Interviewer: A phenylalanine near the C-terminus marks this site on the toxin CcdB from Reyranella.

The target is: MQLEVFANPLPRARRAFPYVVVLQSDISVQGSERIITFLAARSQVASVVGRLTPIVEFAGKEFVVLMPWMTSVPVSELRTPVADLRGFRDRIVDAIDWLFLDI

The starting nanobody is: QVQLVETGGGLVQAGGSLRLSCVASGGNVIIIGTGWFRQAPGKERDFVAGIYYAFIRIYYQDSVKGRFTISRDNAKNTVYLQMNSLKPEDTAVYYCKALIASRGSKPGTSRVWGRGTLVTVSS

Folding the sequences together gives this model.
């Protein structure tokens, strides 16, 4: 499940952010939740991408990964993965490194 | 609401060791990572060591590499800082900080600090 992409289960933000990516396994939260963050189509982003917002690609489109907006959702909301971002692991981990050092 | 409590500080001679603990309690929270920072009198808080759980990533300030080890209990509510070969310049108040994912319909991360534990290293 880690680094798999799903349709955004949160209805309020679904238009702007059609997809989410799972960042953390549920082993740390007793199995019922997943840490996710949002993907925005790069064409919809006015600002240049920084280290905390890496660019990934799937289904022939570029997306911005919004690392500062991590949140949790119930695992039951994450049904069928639509893509796999394991090929972008290093880029995503680098963004996590930058976010974590700010802690 | 989550609270972090540091323990294990005290007075130790140079060359000695201490083990700090950071216990997280309260709230229905998901901790993404935990870090240790230190603040000497009159100085800003400096990063010391950190652990990010999902990718098992560990970071150290250069001055503590090889001397300090950060680790996590499998229960995930306690993070340790093992401090070996302590030097007088390690004297500071040590704080733990947690990076916490929000829950449900409001996305975002938040940060929580502990109240600190004093470490004094005498020469």
């Amino acid at each position: 499940m880690q680094l798999e992409v799903f349709a955004n289960p949160l209805p309020r933000a679904r238009r702007a952010f059609p997809y989410v990516v799972v960042l953390q396994s549920d082993i740390s939260v007793q199995g019922s939740e997943r840490i996710i963050t949002f993907l925005a189509a790069r064409s919809q982003v006015a600002s240049v991408v920084g280290r905390l917002t890496p660019i990934v690609e799937f289904a022939g489109k570029e997306f911005v990964v919004l690392m500062p907006w991590m949140t949790s959702v119930p695992v039951s909301e994450l049904r069928t993965p639509v893509a796999d971002l394991r090929g972008f692991r290093d880029r995503i981990v680098d963004a996590i490194d930058w976010l974590f050092l700010d802690i | 609401q989550v609270q972090l409590v540091e323990t294990g500080g005290g007075l130790v001679q140079a060359g000695g060791s201490l083990r700090l603990s950071c216990v997280a309690s309260g709230g229905n929270v998901i901790i993404i990572g935990t870090g240790w920072f230190r603040q000497a009198p009159g100085k800003e808080r400096d990063f010391v060591a950190g652990i990010y759980y999902a990718f098992i990533r560990i970071y150290y300030q250069d001055s503590v590499k090889g001397r300090f080890t950060i680790s996590r209990d499998n229960a995930k509510n306690t993070v340790y800082l093992q401090m070996n070969s302590l030097k007088p310049e390690d004297t500071a108040v040590y704080y733990c900080k947690a990076l916490i994912a929000s829950r449900g319909s409001k996305p975002g991360t938040s940060r929580v600090w502990g109240r600190g534990t004093l470490v004094t290293v005498s020469s």

Numbering runs sequentially along each chain, without an antibody scheme. What is the evidence here?

Designer: All structures and binding effects are computed, with none measured at the bench.

Interviewer: In the model, does Y52W in CDR2 tighten or loosen the complex?

Designer: Neither; the modelled complex is about as tight. Tryptophan keeps tyrosine's packing against target I96 and F100 and adds a hydrogen bond to D97, without evident benefit. The starting design remains the current lead.

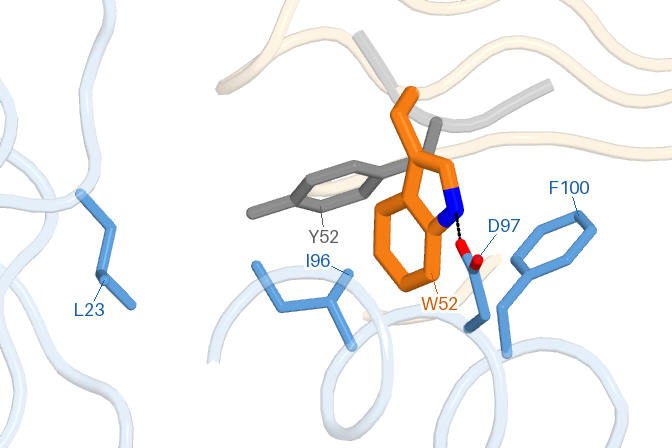
Y52W beside target I96, D97 and F100, with the old side chain gray, the new orange and target residues blue. These views use one predicted model apiece and draw its polar contacts as dashes; the text follows the consensus of the predictions, so the two can differ.

Interviewer: How would F55Q/L99F change the interaction?

Designer: It would weaken it, the model predicts. Binder F55 lies against target Q2, L3, R89, V93 and I96, whereas glutamine finds no lasting partner. The new CDR3 phenylalanine adds target M70 and F100, but losing a largely hydrophobic anchor probably outweighs that.

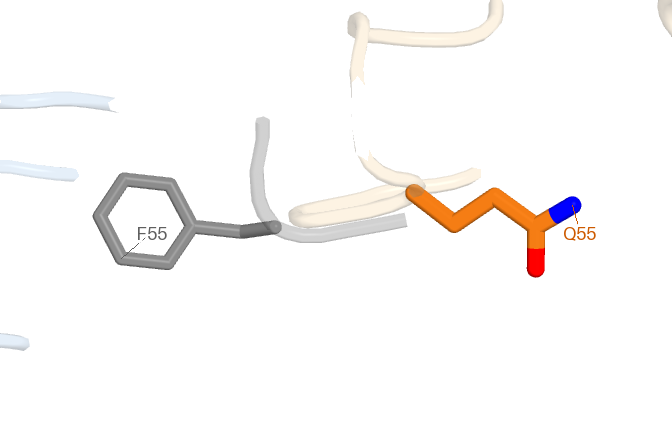
F55Q, with the old binder overlaid on the new pose and no target residue near enough to draw.

Interviewer: True or false: A54H changes binding very little.

Designer: False; predicted binding improves greatly, making this the current lead. This CDR2 position keeps its backbone hydrogen bond to target Q2, while histidine adds packing against Q24 and I35 and hydrogen bonds with S25 and S28. A polar ring seems to fill space alanine leaves empty.

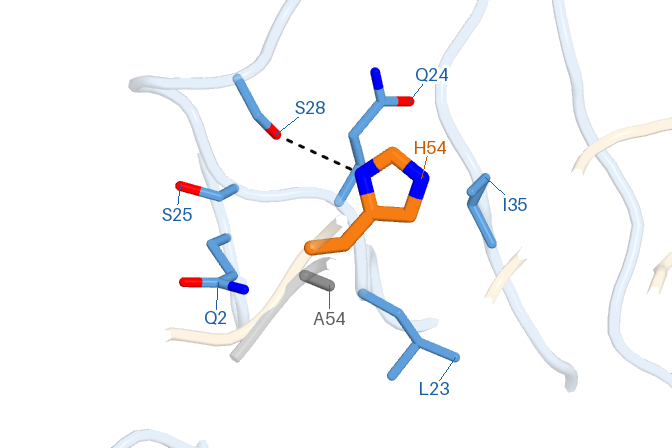
A54H among target Q2, Q24, S25, S28 and I35.

Interviewer: Does Y52Q help or hurt?

Designer: Neither, in the prediction, so tyrosine stays. Glutamine still touches target I96 but gives up F100 and the hydrogen bonds to D97, suggesting the ring is dispensable.

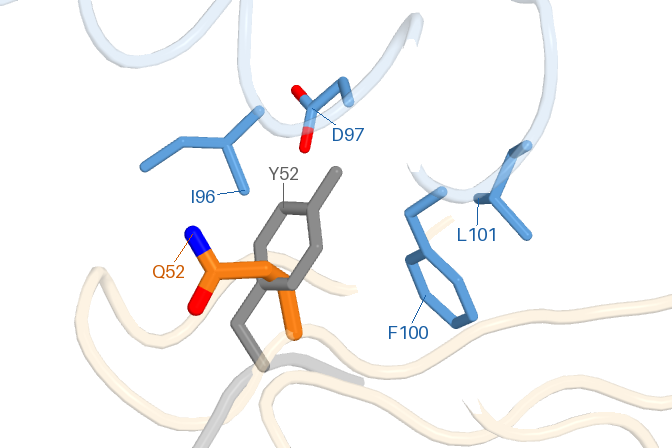
Y52Q near target I96, D97 and F100.

Interviewer: Evaluate the effect of T34F on affinity.

Designer: Predicted affinity falls sharply. Both side chains at this CDR1 position only graze target F100, so the contacts explain little. The bulky ring may disturb the nanobody's own packing.

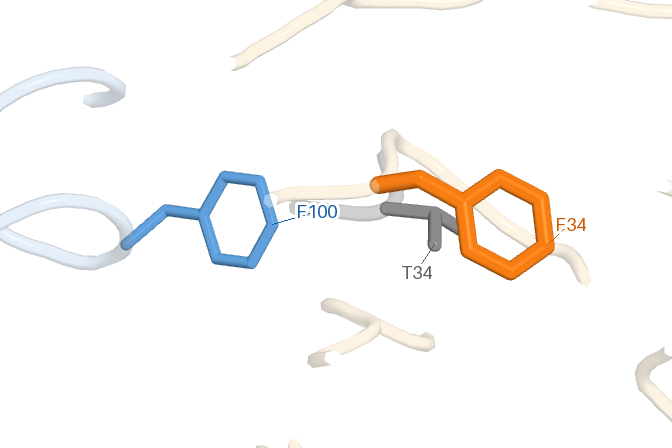
T34F beside target F100.

Interviewer: Does the L99V candidate show enhanced affinity over the current lead?

Designer: No, its computed affinity is much diminished. The binder's CDR3 leucine touches target L99 and F100, while valine reaches only F100. It is probably too short to span this hydrophobic patch.

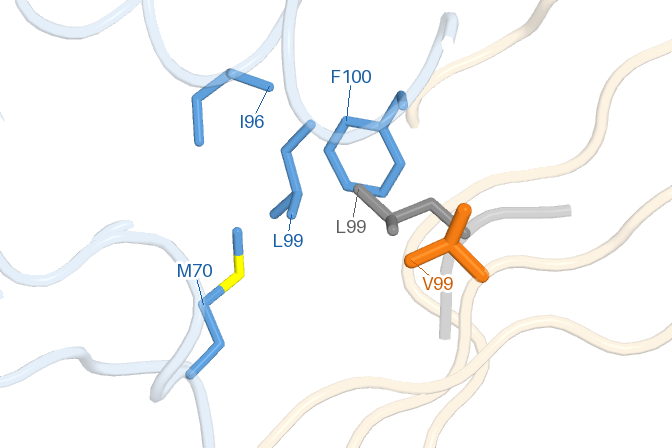
Binder L99V facing target M70, I96, L99 and F100.

Interviewer: Does Y52N/S102N tighten or loosen the modelled complex?

Designer: It tightens the modelled complex and becomes the current lead. Binder N52 sheds packing against target I96 and F100 but still hydrogen-bonds to D97. In CDR3, N102 keeps serine's backbone bond to target T71. Binder H54 also engages target S25 more fully, so CDR2 may settle better, though neither substitution can take sole credit.

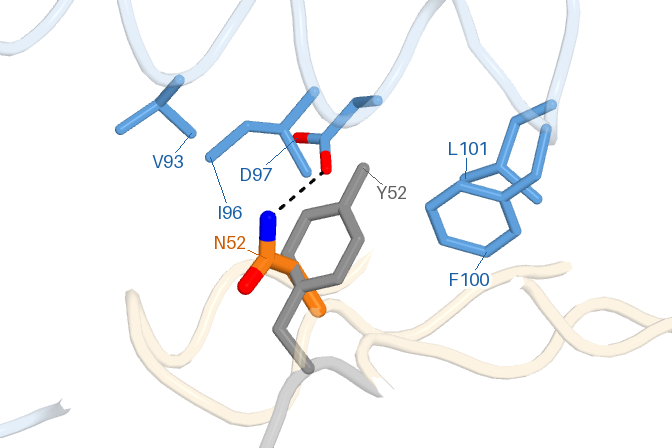
Y52N near target I96, D97 and F100.

Interviewer: How would K106Y/T109P in CDR3 change the interaction?

Designer: It would be expected to weaken it. Binder T109 hydrogen-bonds to the backbone of target P68. Proline, lacking both a hydroxyl and an amide hydrogen, retains only packing against target M70. Tyrosine replaces an unengaged lysine and merely brushes target T71, probably too little to compensate.

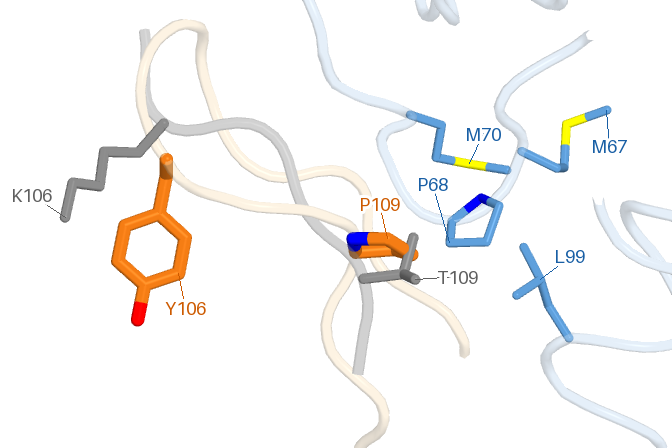
K106Y/T109P with target M67, P68, M70 and L99.

Interviewer: True or false: I32V/S105D leaves binding much as it is.

Designer: False; predicted binding deteriorates badly. In CDR1, isoleucine bridges target I35 and M70, while the shorter valine holds only M70. Binder N52 also loses its hydrogen bond to target D97. These losses may explain the drop, although CDR3 position 105, without a stable contact either way, could contribute indirectly.

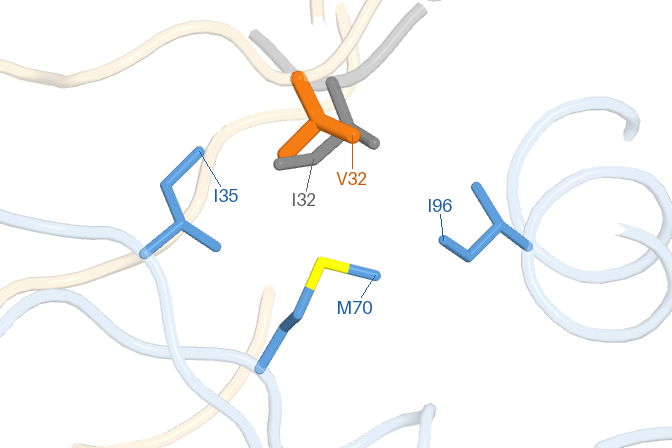
I32V near target I35, M70 and I96.

Interviewer: Does G33V/S105D help or hurt?

Designer: It helps predicted binding, and both substitutions enter the current lead. The CDR1 glycine scarcely reaches target F100, whereas valine rests against it, as binder F37 now does too. Better enclosure of that ring is a plausible cause. Binder D105 again has no lasting partner, and its separate effect is unknown.

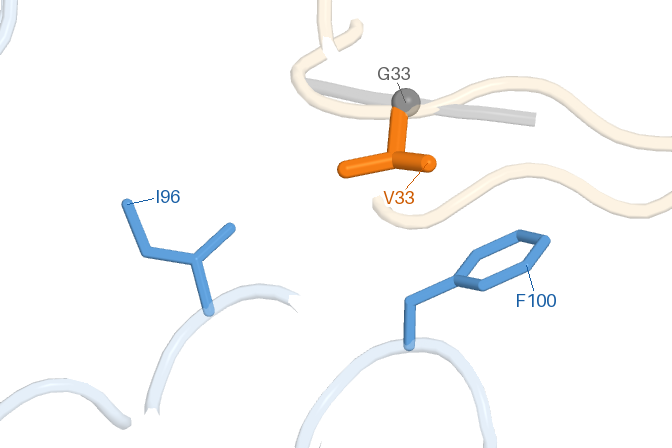
G33V beside target I96 and F100.

Interviewer: What does G35I do to affinity?

Designer: Modelled affinity decreases steeply. Isoleucine turns another glancing CDR1 contact with target F100 into real packing, but binder F47 loses target L101 and binder F55 loses target R89. Bulk here may push neighbouring contacts apart.

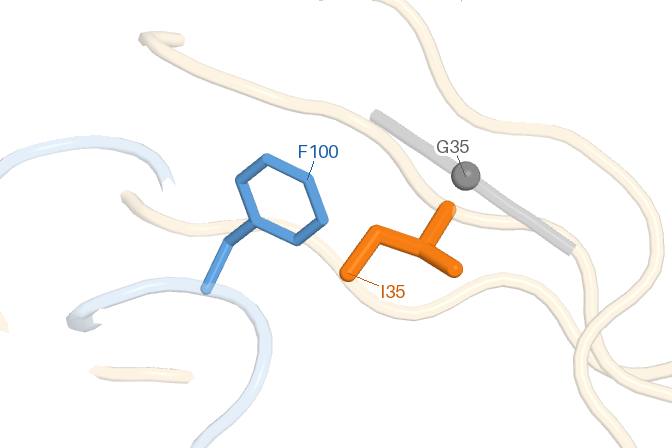
G35I next to target F100.

Interviewer: Does the I32Y/G104R candidate have higher affinity than the current lead?

Designer: No, it is predicted to be far lower. Tyrosine keeps isoleucine's partners and adds target L23 and I96. The CDR3 arginine gains a salt bridge to target E77 but loses glycine's backbone bond to T71. The contacts hardly account for such a fall; strain from larger side chains is possible.

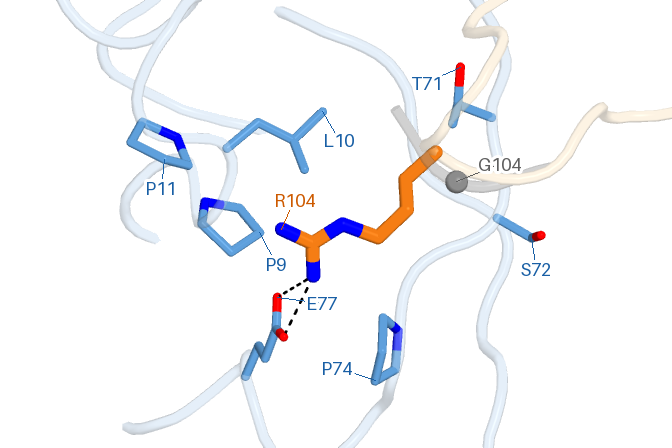
G104R among target L10, S72, P74 and E77.

Interviewer: Does K97E/R111N in CDR3 tighten or loosen the complex?

Designer: It loosens the modelled complex considerably. Binder K97 donates hydrogen bonds to the backbone of target F100 and L101, which glutamate cannot do. Asparagine bonds to the target backbone but forfeits arginine's salt bridge to target D102. Together they suggest this acidic tail prefers positive partners.

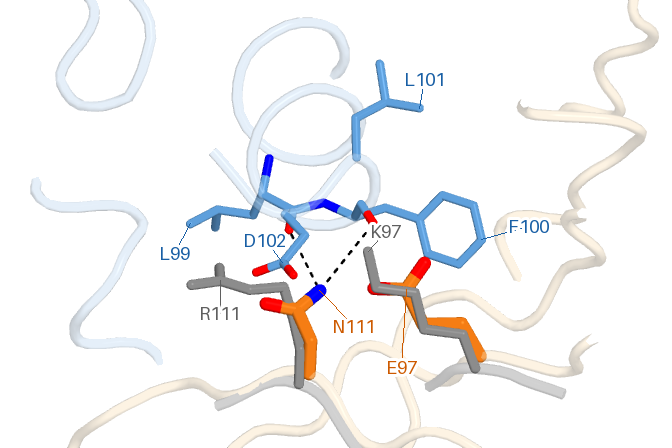
K97E/R111N by target L99, F100, L101 and D102.

Interviewer: How would A98I/A101Y, also in CDR3, alter the interaction?

Designer: It would weaken it, by prediction. Tyrosine trades alanine's contact with target M70 for I35, T71 and S72, while binder I30 loses target S72 and binder I32 loses target I35. The ring may displace its neighbours. Binder position 98 only skims target F100 either way.

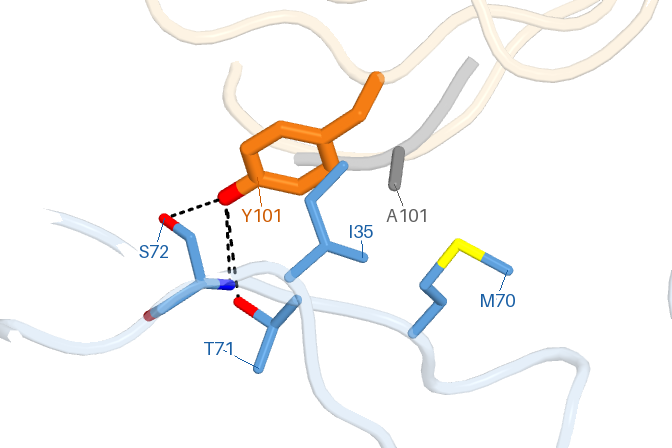
A101Y with target I35, M70, T71 and S72.

Interviewer: True or false: Y59F makes little difference to binding.

Designer: True in the model, so the current lead stands. Without its hydroxyl, this CDR2 ring loses its hydrogen bond to target D97 and leans on F100. Binder R57 switches its salt bridge from target D90 to D97, perhaps compensating.

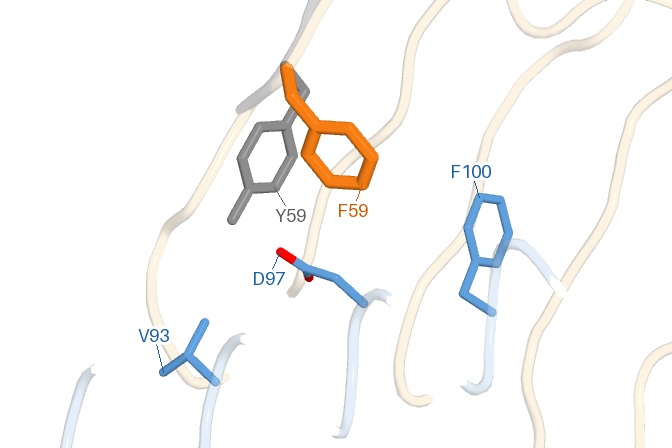
Y59F near target V93, D97 and F100.

Interviewer: Does A98P help or hurt?

Designer: It hurts predicted binding severely, though the pose is too uncertain to read contacts from. Alanine hardly meets target F100, so proline may act by distorting the backbone at the base of CDR3.

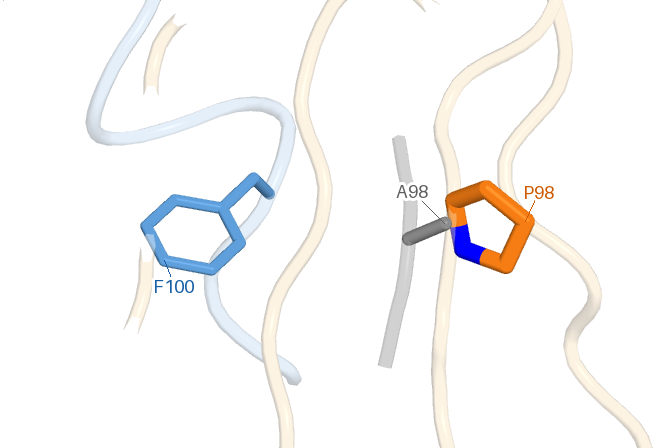
A98P with target F100.

Interviewer: Evaluate how H54Y/R103L affects affinity.

Designer: Computed affinity decreases. Tyrosine keeps target Q2, Q24 and I35 and adds S28, but loses histidine's packing and hydrogen bond with S25. The CDR3 leucine cannot form arginine's salt bridge to target E33. Either loss could matter.

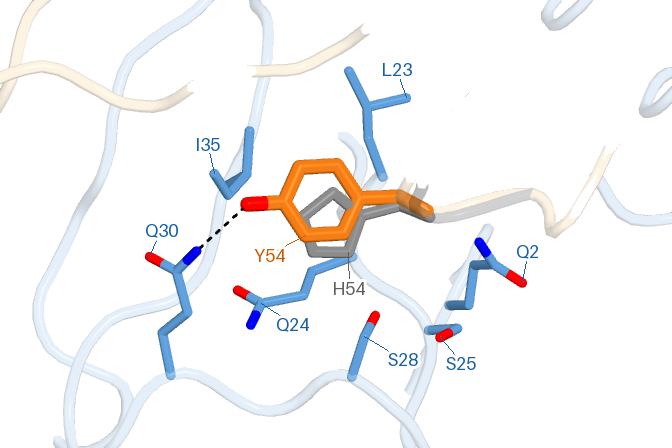
H54Y among target Q2, Q24, S25, S28 and I35.

Interviewer: Which candidate comes out best overall?

Designer: The one carrying G33V/Y52N/A54H/S102N/S105D, predicted to bind far better than the start, with a confidently modelled interface.

Its sequence is: QVQLVETGGGLVQAGGSLRLSCVASGGNVIIIVTGWFRQAPGKERDFVAGINYHFIRIYYQDSVKGRFTISRDNAKNTVYLQMNSLKPEDTAVYYCKALIANRGDKPGTSRVWGRGTLVTVSS

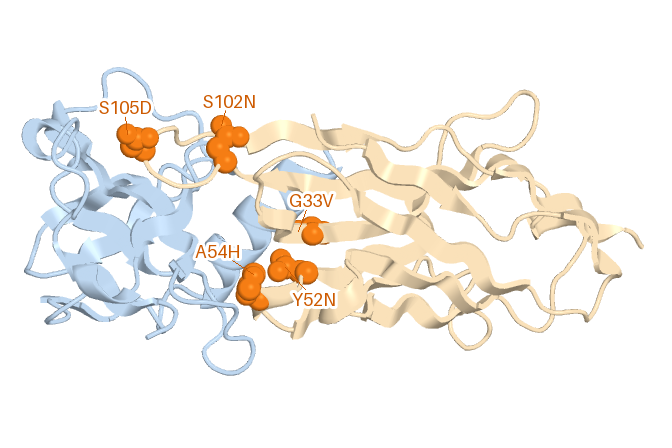
The final complex, with the target pale blue, the binder pale orange and side chains that differ from the start as orange spheres.

Interviewer: What does this target want from a binder?

Designer: The predictions favor a fitted hydrophobic surround for target F100, supplied by binder V33, F37, F47 and L99. They also favor binder F55 against target V93 and I96, and binder I32 spanning target I35 and M70.

Among polar contacts, they favor binder H54 beside target Q24 and S25, the clearest single gain. Positive binder side chains appear to suit the edges: K97 and R111 at the target's tail, and R103 at target E33. Binder G104 and T109 hydrogen-bond to the target backbone, while binder position 52 tolerates varied side chains and 59 can spare its hydroxyl.

The predictions discourage bulk at binder positions 34 and 35, proline at 98 and a shorter side chain at 99. Paired substitutions also caution against large residues at 32, 101 and 104, and proline at 109. Added contacts seem to pay only where there is room for them.